Designing a minibinder against an anti-sigma factor antagonist

The starting design is a 65-residue minibinder that lays two helices against its target, an anti-sigma factor antagonist from Spirochaetia.

Target sequence: MLDHKVRDGVLIVYLKGRLDVSIANEVEENLNDLIDNQGHKKVILNMQEVDYMSSSGFRACISTLRKLNSKEGALKISNIKPAVKRIFDVIELTSLFDICETEDEALKSF

Starting design: NNEKEEEKRLIKERDELFDEIFEILEKLEKVPEGSEEGKKLERELKKLVKKLRKVILKLLPMPIQ

A model of the two together, with the target as the first chain:
């Protein structure tokens, strides 16, 4: 089950744990419903509780970014732990995403 | 059409590159930092990351289009 809430017209999704294949697929499926069927266009992925991302986790993030761009929306990522941030840096995806230190910073930048 | 076929090819290439990259990352966790094997894996990783970035940028039709 995907924890989320809405603040100031922005969907905030709280990802947790290790984003392996099965969890990443569930996350993407729930995000697709929230965006496609519930119409959210401004999304924050809060990763404060994410300890690791597999390739499937990154693919889910890219798929979501692409979907939101096609709907003239925006994706932000917040609260990345150092271990996960290092992976973003090593695979050089940091510049492709709008990464903010905190949820509040991400929210204000919409 | 040809644009949708290109998109499908790019998505497949993206996914394959991600799989290769994460296989290398797993191998890097198992070798001593600074080892010759580690340096070889890091060089291969850098090549794949450059390819992945190009593929992703083609899939995100932003100012790079």
């Amino acid at each position: 089950m995907l924890d989320h809430k809405v603040r100031d017209g922005v969907l905030i999704v709280y990802l947790k744990g290790r984003l392996d294949v099965s969890i990443a697929n569930e996350v993407e499926e729930n995000l697709n419903d929230l965006i496609d069927n519930q119409g959210h266009k401004k999304v924050i992925l809060n990763m404060q509780e994410v300890d690791y991302m597999s390739s499937s986790g990154f693919r889910a993030c890219i798929s979501t970014l692409r979907k939101l761009n096609s709907k003239e929306g925006a994706l932000k990522i917040s609260n990345i732990k150092p271990a996960v941030k290092r992976i973003f840096d090593v695979i050089e995806l940091t510049s492709l995403f709008d990464i903010c230190e905190t949820e509040d910073e991400a929210l204000k930048s919409f | 059409n040809n644009e949708k076929e290109e998109e499908k090819r790019l998505i497949k290439e993206r996914d394959e590159l991600f799989d290769e990259i994460f296989e290398i990352l797993e191998k890097l966790e198992k070798v001593p930092e600074g080892s010759e094997e580690g340096k070889k894996l890091e060089r291969e990783l850098k090549k794949l990351v450059k390819k992945l970035r190009k593929v992703i940028l083609k899939l995100l039709p932003m100012p790079i289009q």

Every structure and binding effect described here is computed, not measured.

On the binder's first helix, Phe18 and Phe22 cover the surface around target Ser55 and Phe58. Binder Asp15 and Asp19 form salt bridges with target Arg59, and binder Glu7 forms one with target Arg66. On the second helix, Val49 meets target Ile91 and Glu92, Ile56 meets target Ile62 and Leu96, and Leu59 and Leu60 lie against target Arg66.

1. According to the prediction, Phe18Ile makes the binder about as good as before at holding the target. The smaller side chain keeps target Ser55, Phe58 and Arg59 but no longer reaches Ile62 or Leu93. New contacts elsewhere, including binder Arg14 against target Ile62, may compensate. The starting design remains the running best.

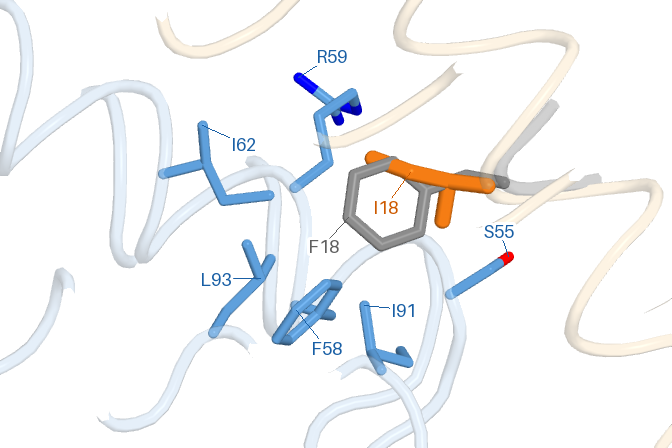
Phe18Ile is shown with the old side chain gray, the new one orange, and target residues, including Ser55, Phe58 and Ile62, blue. Here and below, any dashes link polar atoms that lie close in one sampled model; the discussion ignores those that don't recur across predictions.

2. Arg14Leu/Leu60Phe: predicted binding improves greatly over the running best. On the first helix, Leu14 rests against target Ile62, which the arginine only grazes. Phe60 keeps target Leu65 and Arg66 and adds Ile62 and Leu96. Both edits plausibly bury more of this hydrophobic patch, though their shares cannot be separated. Both carry forward.

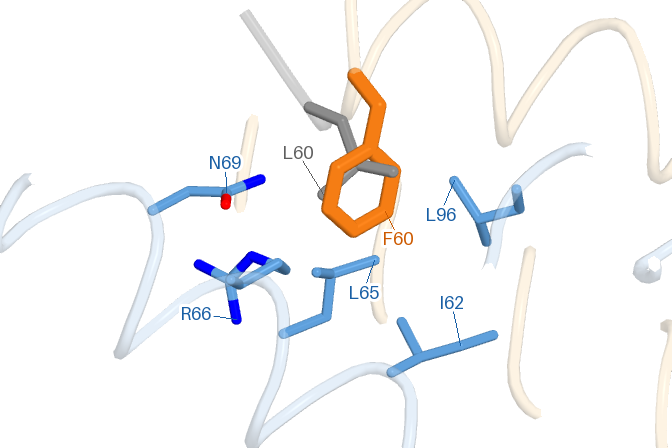
Leu60Phe is shown with target Ile62, Leu65, Arg66 and Leu96.

3. Against the running best, the Asp15Trp/Leu25Val variant is predicted to bind more weakly. Trp15 touches target Arg59 and Ile62, but the salt bridges from binder positions 15 and 19 both disappear. Farther along the first helix, Val25 loses leucine's faint contact with target Ile87, Val90 and Ile91. Either loss could matter, and neither edit is kept.

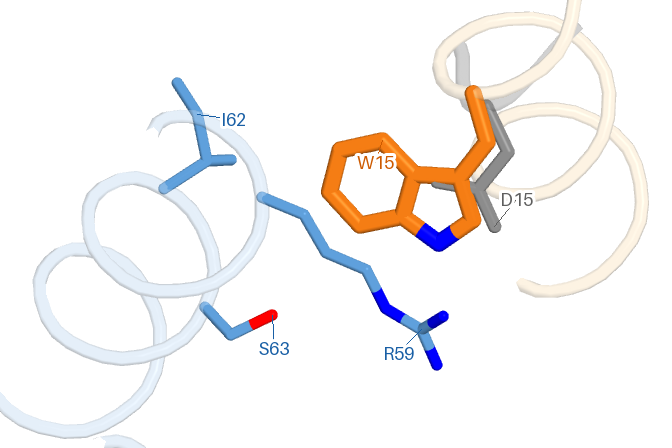
Asp15Trp is shown with target Arg59, Ile62 and Ser63.

4. One would expect the Ile11Trp/Ile64Val variant to bind more tightly than the running best. Ile11 only brushes target Arg66, whereas the broad tryptophan ring spans target Arg59, Ile62 and Ser63. Binder position 64, in a loop, makes no lasting contact either way, so Trp11 is the likelier contributor, although it is not tested alone. Both edits carry forward.

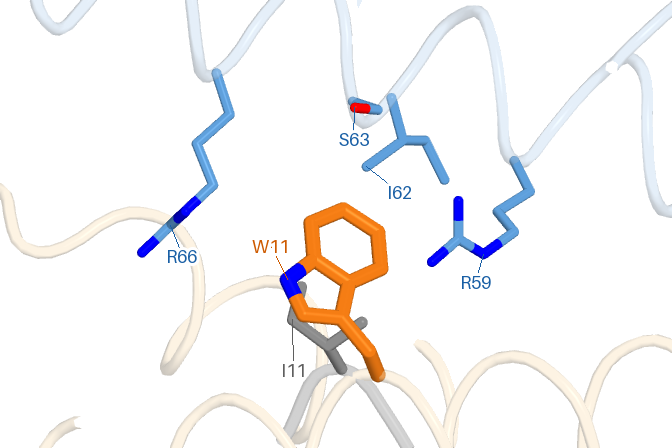
Ile11Trp is shown with target Arg59, Ile62, Ser63 and Arg66.

5. For predicted binding, Asp15Glu/Leu59Val is strongly detrimental. Glu15 retains the salt bridge to target Arg59, and Val59 retains both the backbone hydrogen bond and the packing with target Arg66. The contacts do not explain the drop, and the running best stands.

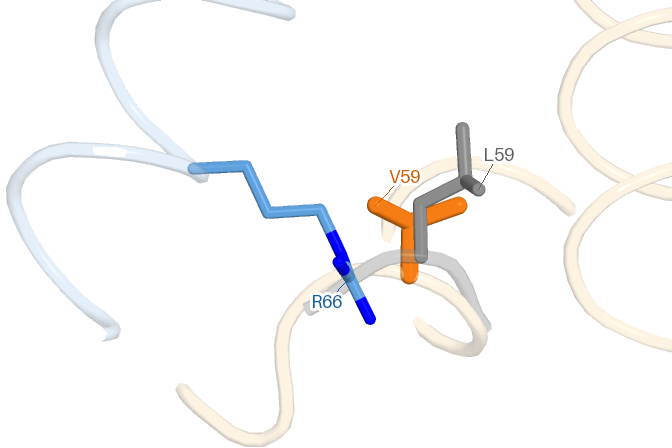
Leu59Val is shown with target Arg66.

6. On this prediction, Asp15Tyr/Ile21Ala/Phe60Trp would make binding much weaker. Tyr15 gives up the charge pairing with target Arg59, and Ala21 loses a light touch on target Ile91. Trp60 reaches target Asn69 and Leu96 but leaves Ile62, while binder Leu59 loses its backbone hydrogen bond. The larger rings may disturb their neighbours' fit. The candidate is dropped.

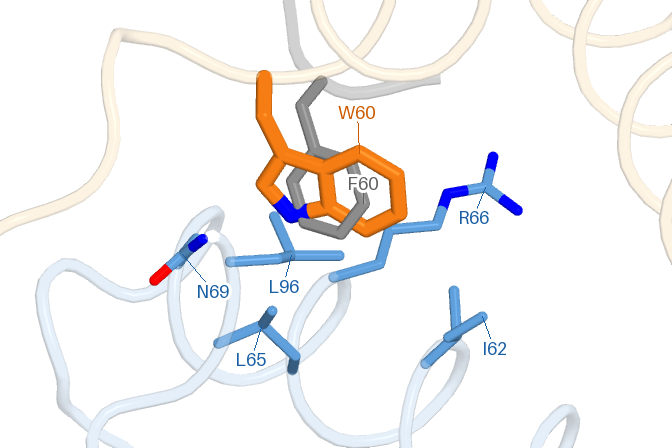
Phe60Trp is shown with target Ile62, Leu65, Arg66, Asn69 and Leu96.

7. According to the prediction, Glu7Arg/Ile56Ala makes the binder far worse at holding the target. No reliable placement emerges for this candidate, so its contacts are unknown. Putting a positive charge near target Arg66 could cause repulsion, and shortening the side chain that meets target Leu96 could leave a gap. Neither edit is kept.

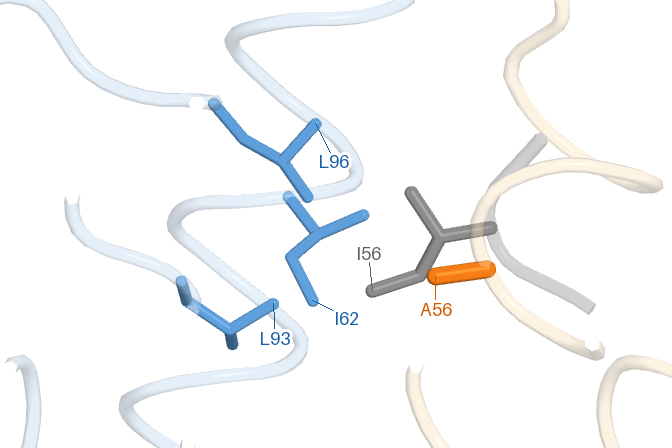
Ile56Ala is shown with target Ile62, Leu93 and Leu96.

8. Phe22Met/Leu25Tyr/Leu45Phe: modelled binding deteriorates versus the running best. Tyr25 now lies against target Ile87 and Val90, and Phe45, on the second helix, against target Val90 and Ile91. Met22 keeps target Phe58 and Ile87 but loses Ser54 and Ser55. The added rings may not repay the loss of the flat Phe22 surface. The running best stands.

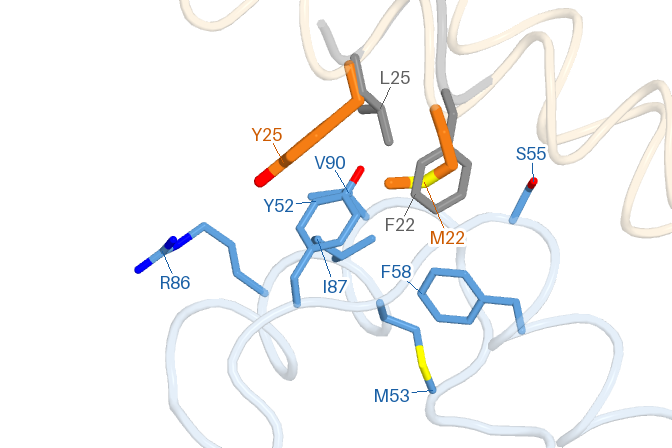
Phe22Met and Leu25Tyr are shown with target Ser55, Phe58, Ile87 and Val90.

9. The Leu25Met/Val49Ile/Phe60Met variant and the running best are predicted to bind about equally. Met25 settles against target Ile91, and Ile49 keeps valine's partners. Met60 covers target Ile62, Leu65 and Arg66 as phenylalanine does, suggesting that hydrophobic reach matters here more than aromaticity. These edits are not adopted.

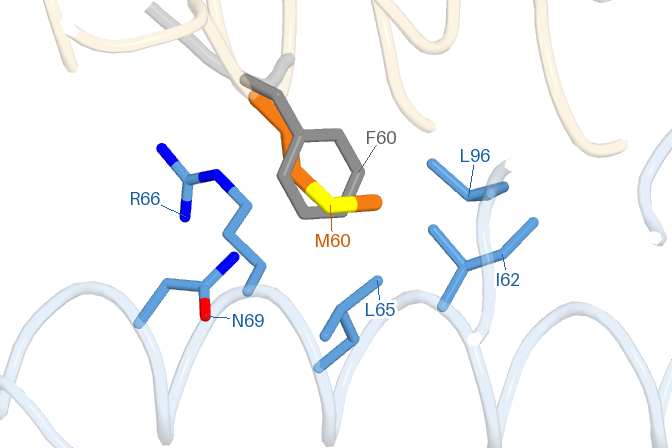
Phe60Met is shown with target Ile62, Leu65 and Arg66.

10. One would expect the Glu7Gly/Trp11Asp variant to bind more weakly than the running best. Asp11 takes over the salt bridge to target Arg66 from position 7, but tryptophan's cover of target Arg59, Ile62 and Ser63 is gone. That loss may be responsible, and glycine may also loosen the helix. The candidate is dropped.

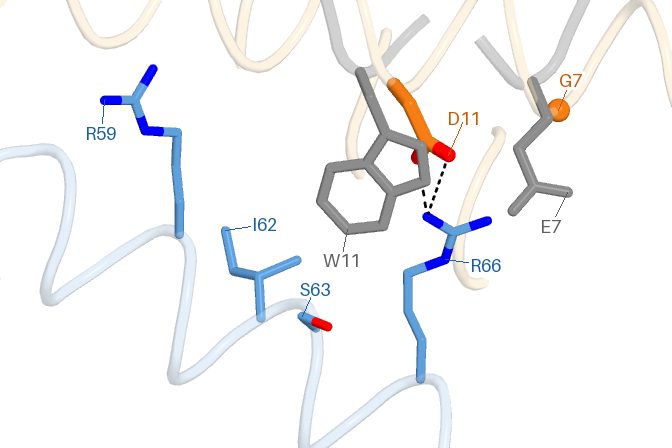
Glu7Gly and Trp11Asp are shown with target Arg59, Ile62, Ser63 and Arg66.

11. For predicted binding, Pro61Ala is beneficial. Neither residue holds a contact with the target, so the effect is probably indirect. Proline constrains the backbone, and replacing it at the end of the second helix may let the tail settle differently. Binder Val64 now meets target Ser70, while binder Leu59 loses its packing against target Arg66. The edit carries forward.

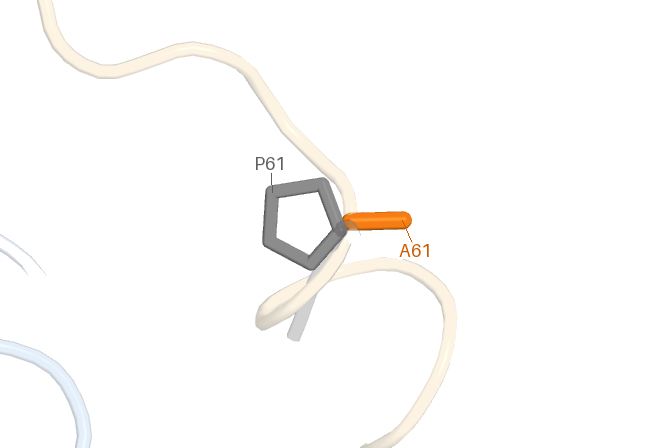
Pro61Ala is shown, with no target residue near enough to draw.

12. On this prediction, Asp15Tyr/Leu59Trp would make binding much weaker. Tyr15 touches target Arg59 without aspartate's salt bridge. Trp59 gains target Ile62 and Ser63 just as binder Trp11 loses them, which suggests that the two tryptophans compete for one surface. Neither edit is kept.

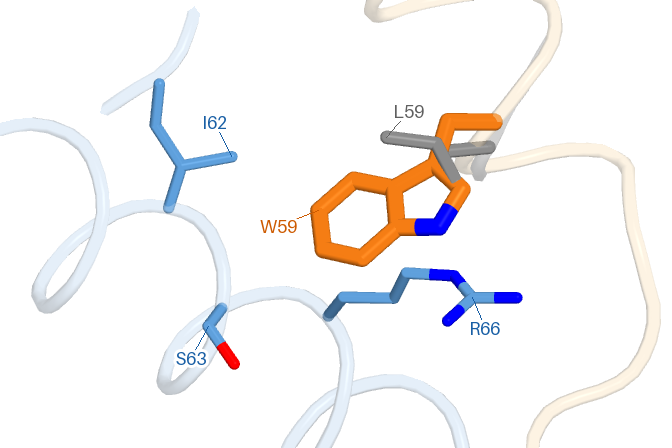
Leu59Trp is shown with target Ile62, Ser63 and Arg66.

13. According to the prediction, Ile21Phe/Phe60Asp makes the binder far worse at holding the target. Phe21 broadens a faint contact into cover of target Ile87, Val90 and Ile91. Asp60, however, abandons target Ile62 and Leu65 and only skims Arg66. A short, charged group probably suits that hydrophobic patch poorly. The running best stands.

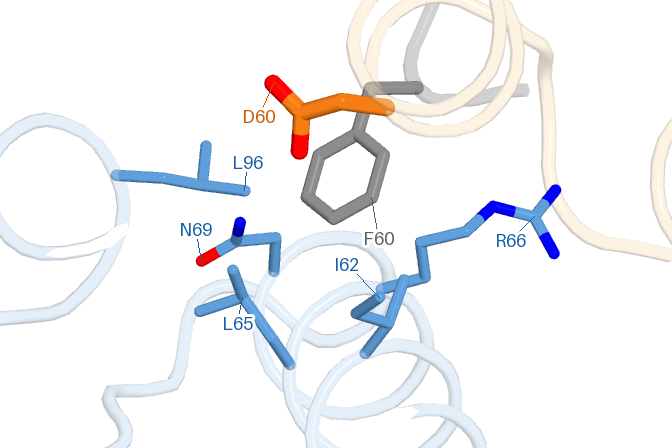
Phe60Asp is shown with target Ile62, Leu65, Arg66 and Leu96.

14. Asp15Val/Phe18Ile/Leu25Met: predicted binding improves over the running best. Val15 leans on target Arg59 without a salt bridge, Ile18 keeps only target Ser55, and Met25 makes firmer contact with target Val90. Elsewhere, binder Trp11 gains target Arg66, binder Leu14 gains target Ile62, and binder Asp19 hydrogen-bonds to target Ser55, although binder Ile56 loses contacts. The benefit may come from this overall repacking, and no single edit can be credited. All three carry forward.

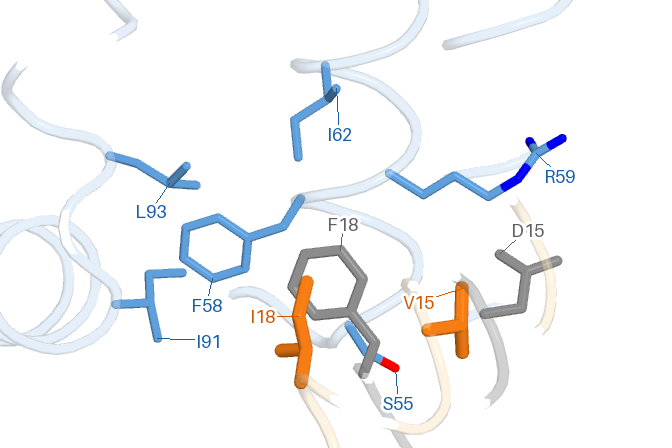
Asp15Val and Phe18Ile are shown with target Ser55, Phe58, Arg59 and Ile62.

15. Against the running best, the Leu14Glu/Phe60Ala variant is predicted to bind far more weakly. Glu14 trades contact with target Arg59 and Ile62 for a salt bridge to target Arg66, while binder Glu7 loses its own. Ala60 no longer reaches the target. Binder positions 11, 14 and 60 all leave target Ile62, a likely cause of the drop. Neither edit is kept.

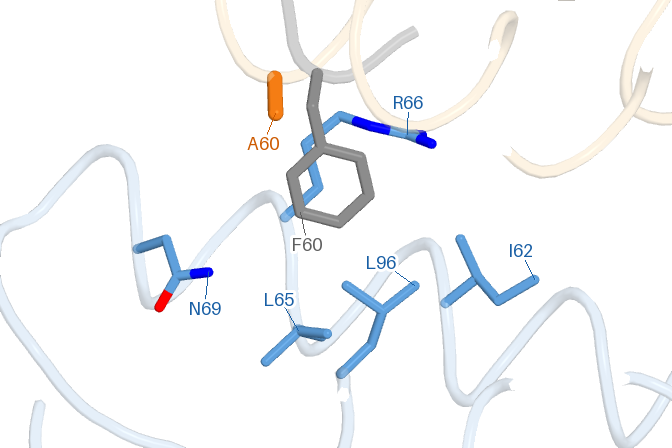
Phe60Ala is shown with target Ile62, Leu65 and Arg66.

16. One would expect the Glu29Lys/Lys40Arg variant to bind about as tightly as the running best. Lys29 forfeits a salt bridge to target Arg86, and binder position 40 has no stable contact before or after. The bridge appears to be worth little, perhaps because water screens charges at the interface's edge. These edits are not adopted.

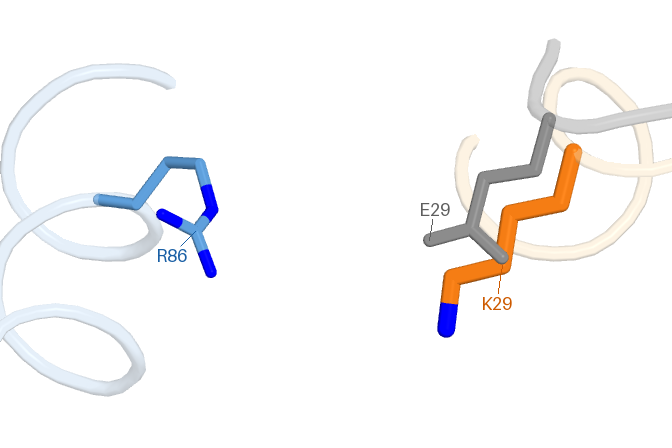
Glu29Lys is shown with target Arg86.

17. For predicted binding, Asn2Ile/Val49Ile/Lys54Asp is roughly neutral. Binder positions 2 and 54 do not engage the target in either form. Ile49 meets target Ile91 and Glu92 as valine does, though binder Leu45 slips off target Val90. The running best stands.

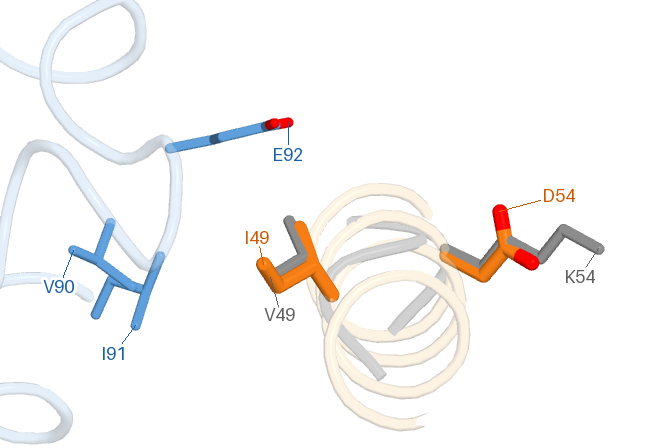
Val49Ile and Lys54Asp are shown with target Val90, Ile91 and Glu92.

The best design overall is candidate 14, which carries Ile11Trp/Arg14Leu/Asp15Val/Phe18Ile/Leu25Met/Leu60Phe/Pro61Ala/Ile64Val. It is predicted to bind far better than the start, and its interface is modelled with confidence.

Final design: NNEKEEEKRLWKELVELIDEIFEIMEKLEKVPEGSEEGKKLERELKKLVKKLRKVILKLFAMPVQ

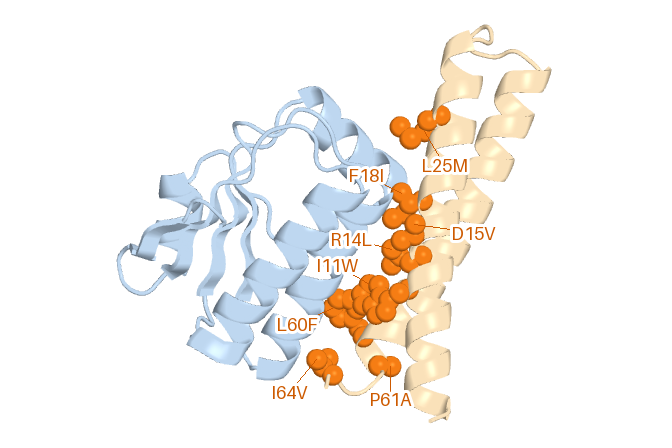
The final complex shows the target in pale blue, the binder in pale orange, and side chains that differ from the start as orange spheres.

The predictions favor hydrophobic cover of target Ile62, Leu65 and the neighbouring Arg59 and Arg66. The binder supplies it with tryptophan at 11, leucine at 14 and phenylalanine at 60, where methionine also seems tolerated. Binder Phe22 covers target Phe58, and nonpolar side chains at binder positions 21, 25, 45 and 49 line target Val90 and Ile91. Alanine is favored over proline at binder position 61.

Among polar contacts, the favored design holds target Arg66 through its own Glu7 and backbone hydrogen bonds, while salt bridges to target Arg59 and Arg86 appear dispensable. Most edits come in groups, so warnings about single positions are inferences. With that caution, the predictions disfavor acidic residues at binder positions 11, 14 and 60, aromatic rings or glutamate at 15, valine or tryptophan at 59, and anything as small as alanine or as large as tryptophan at 60.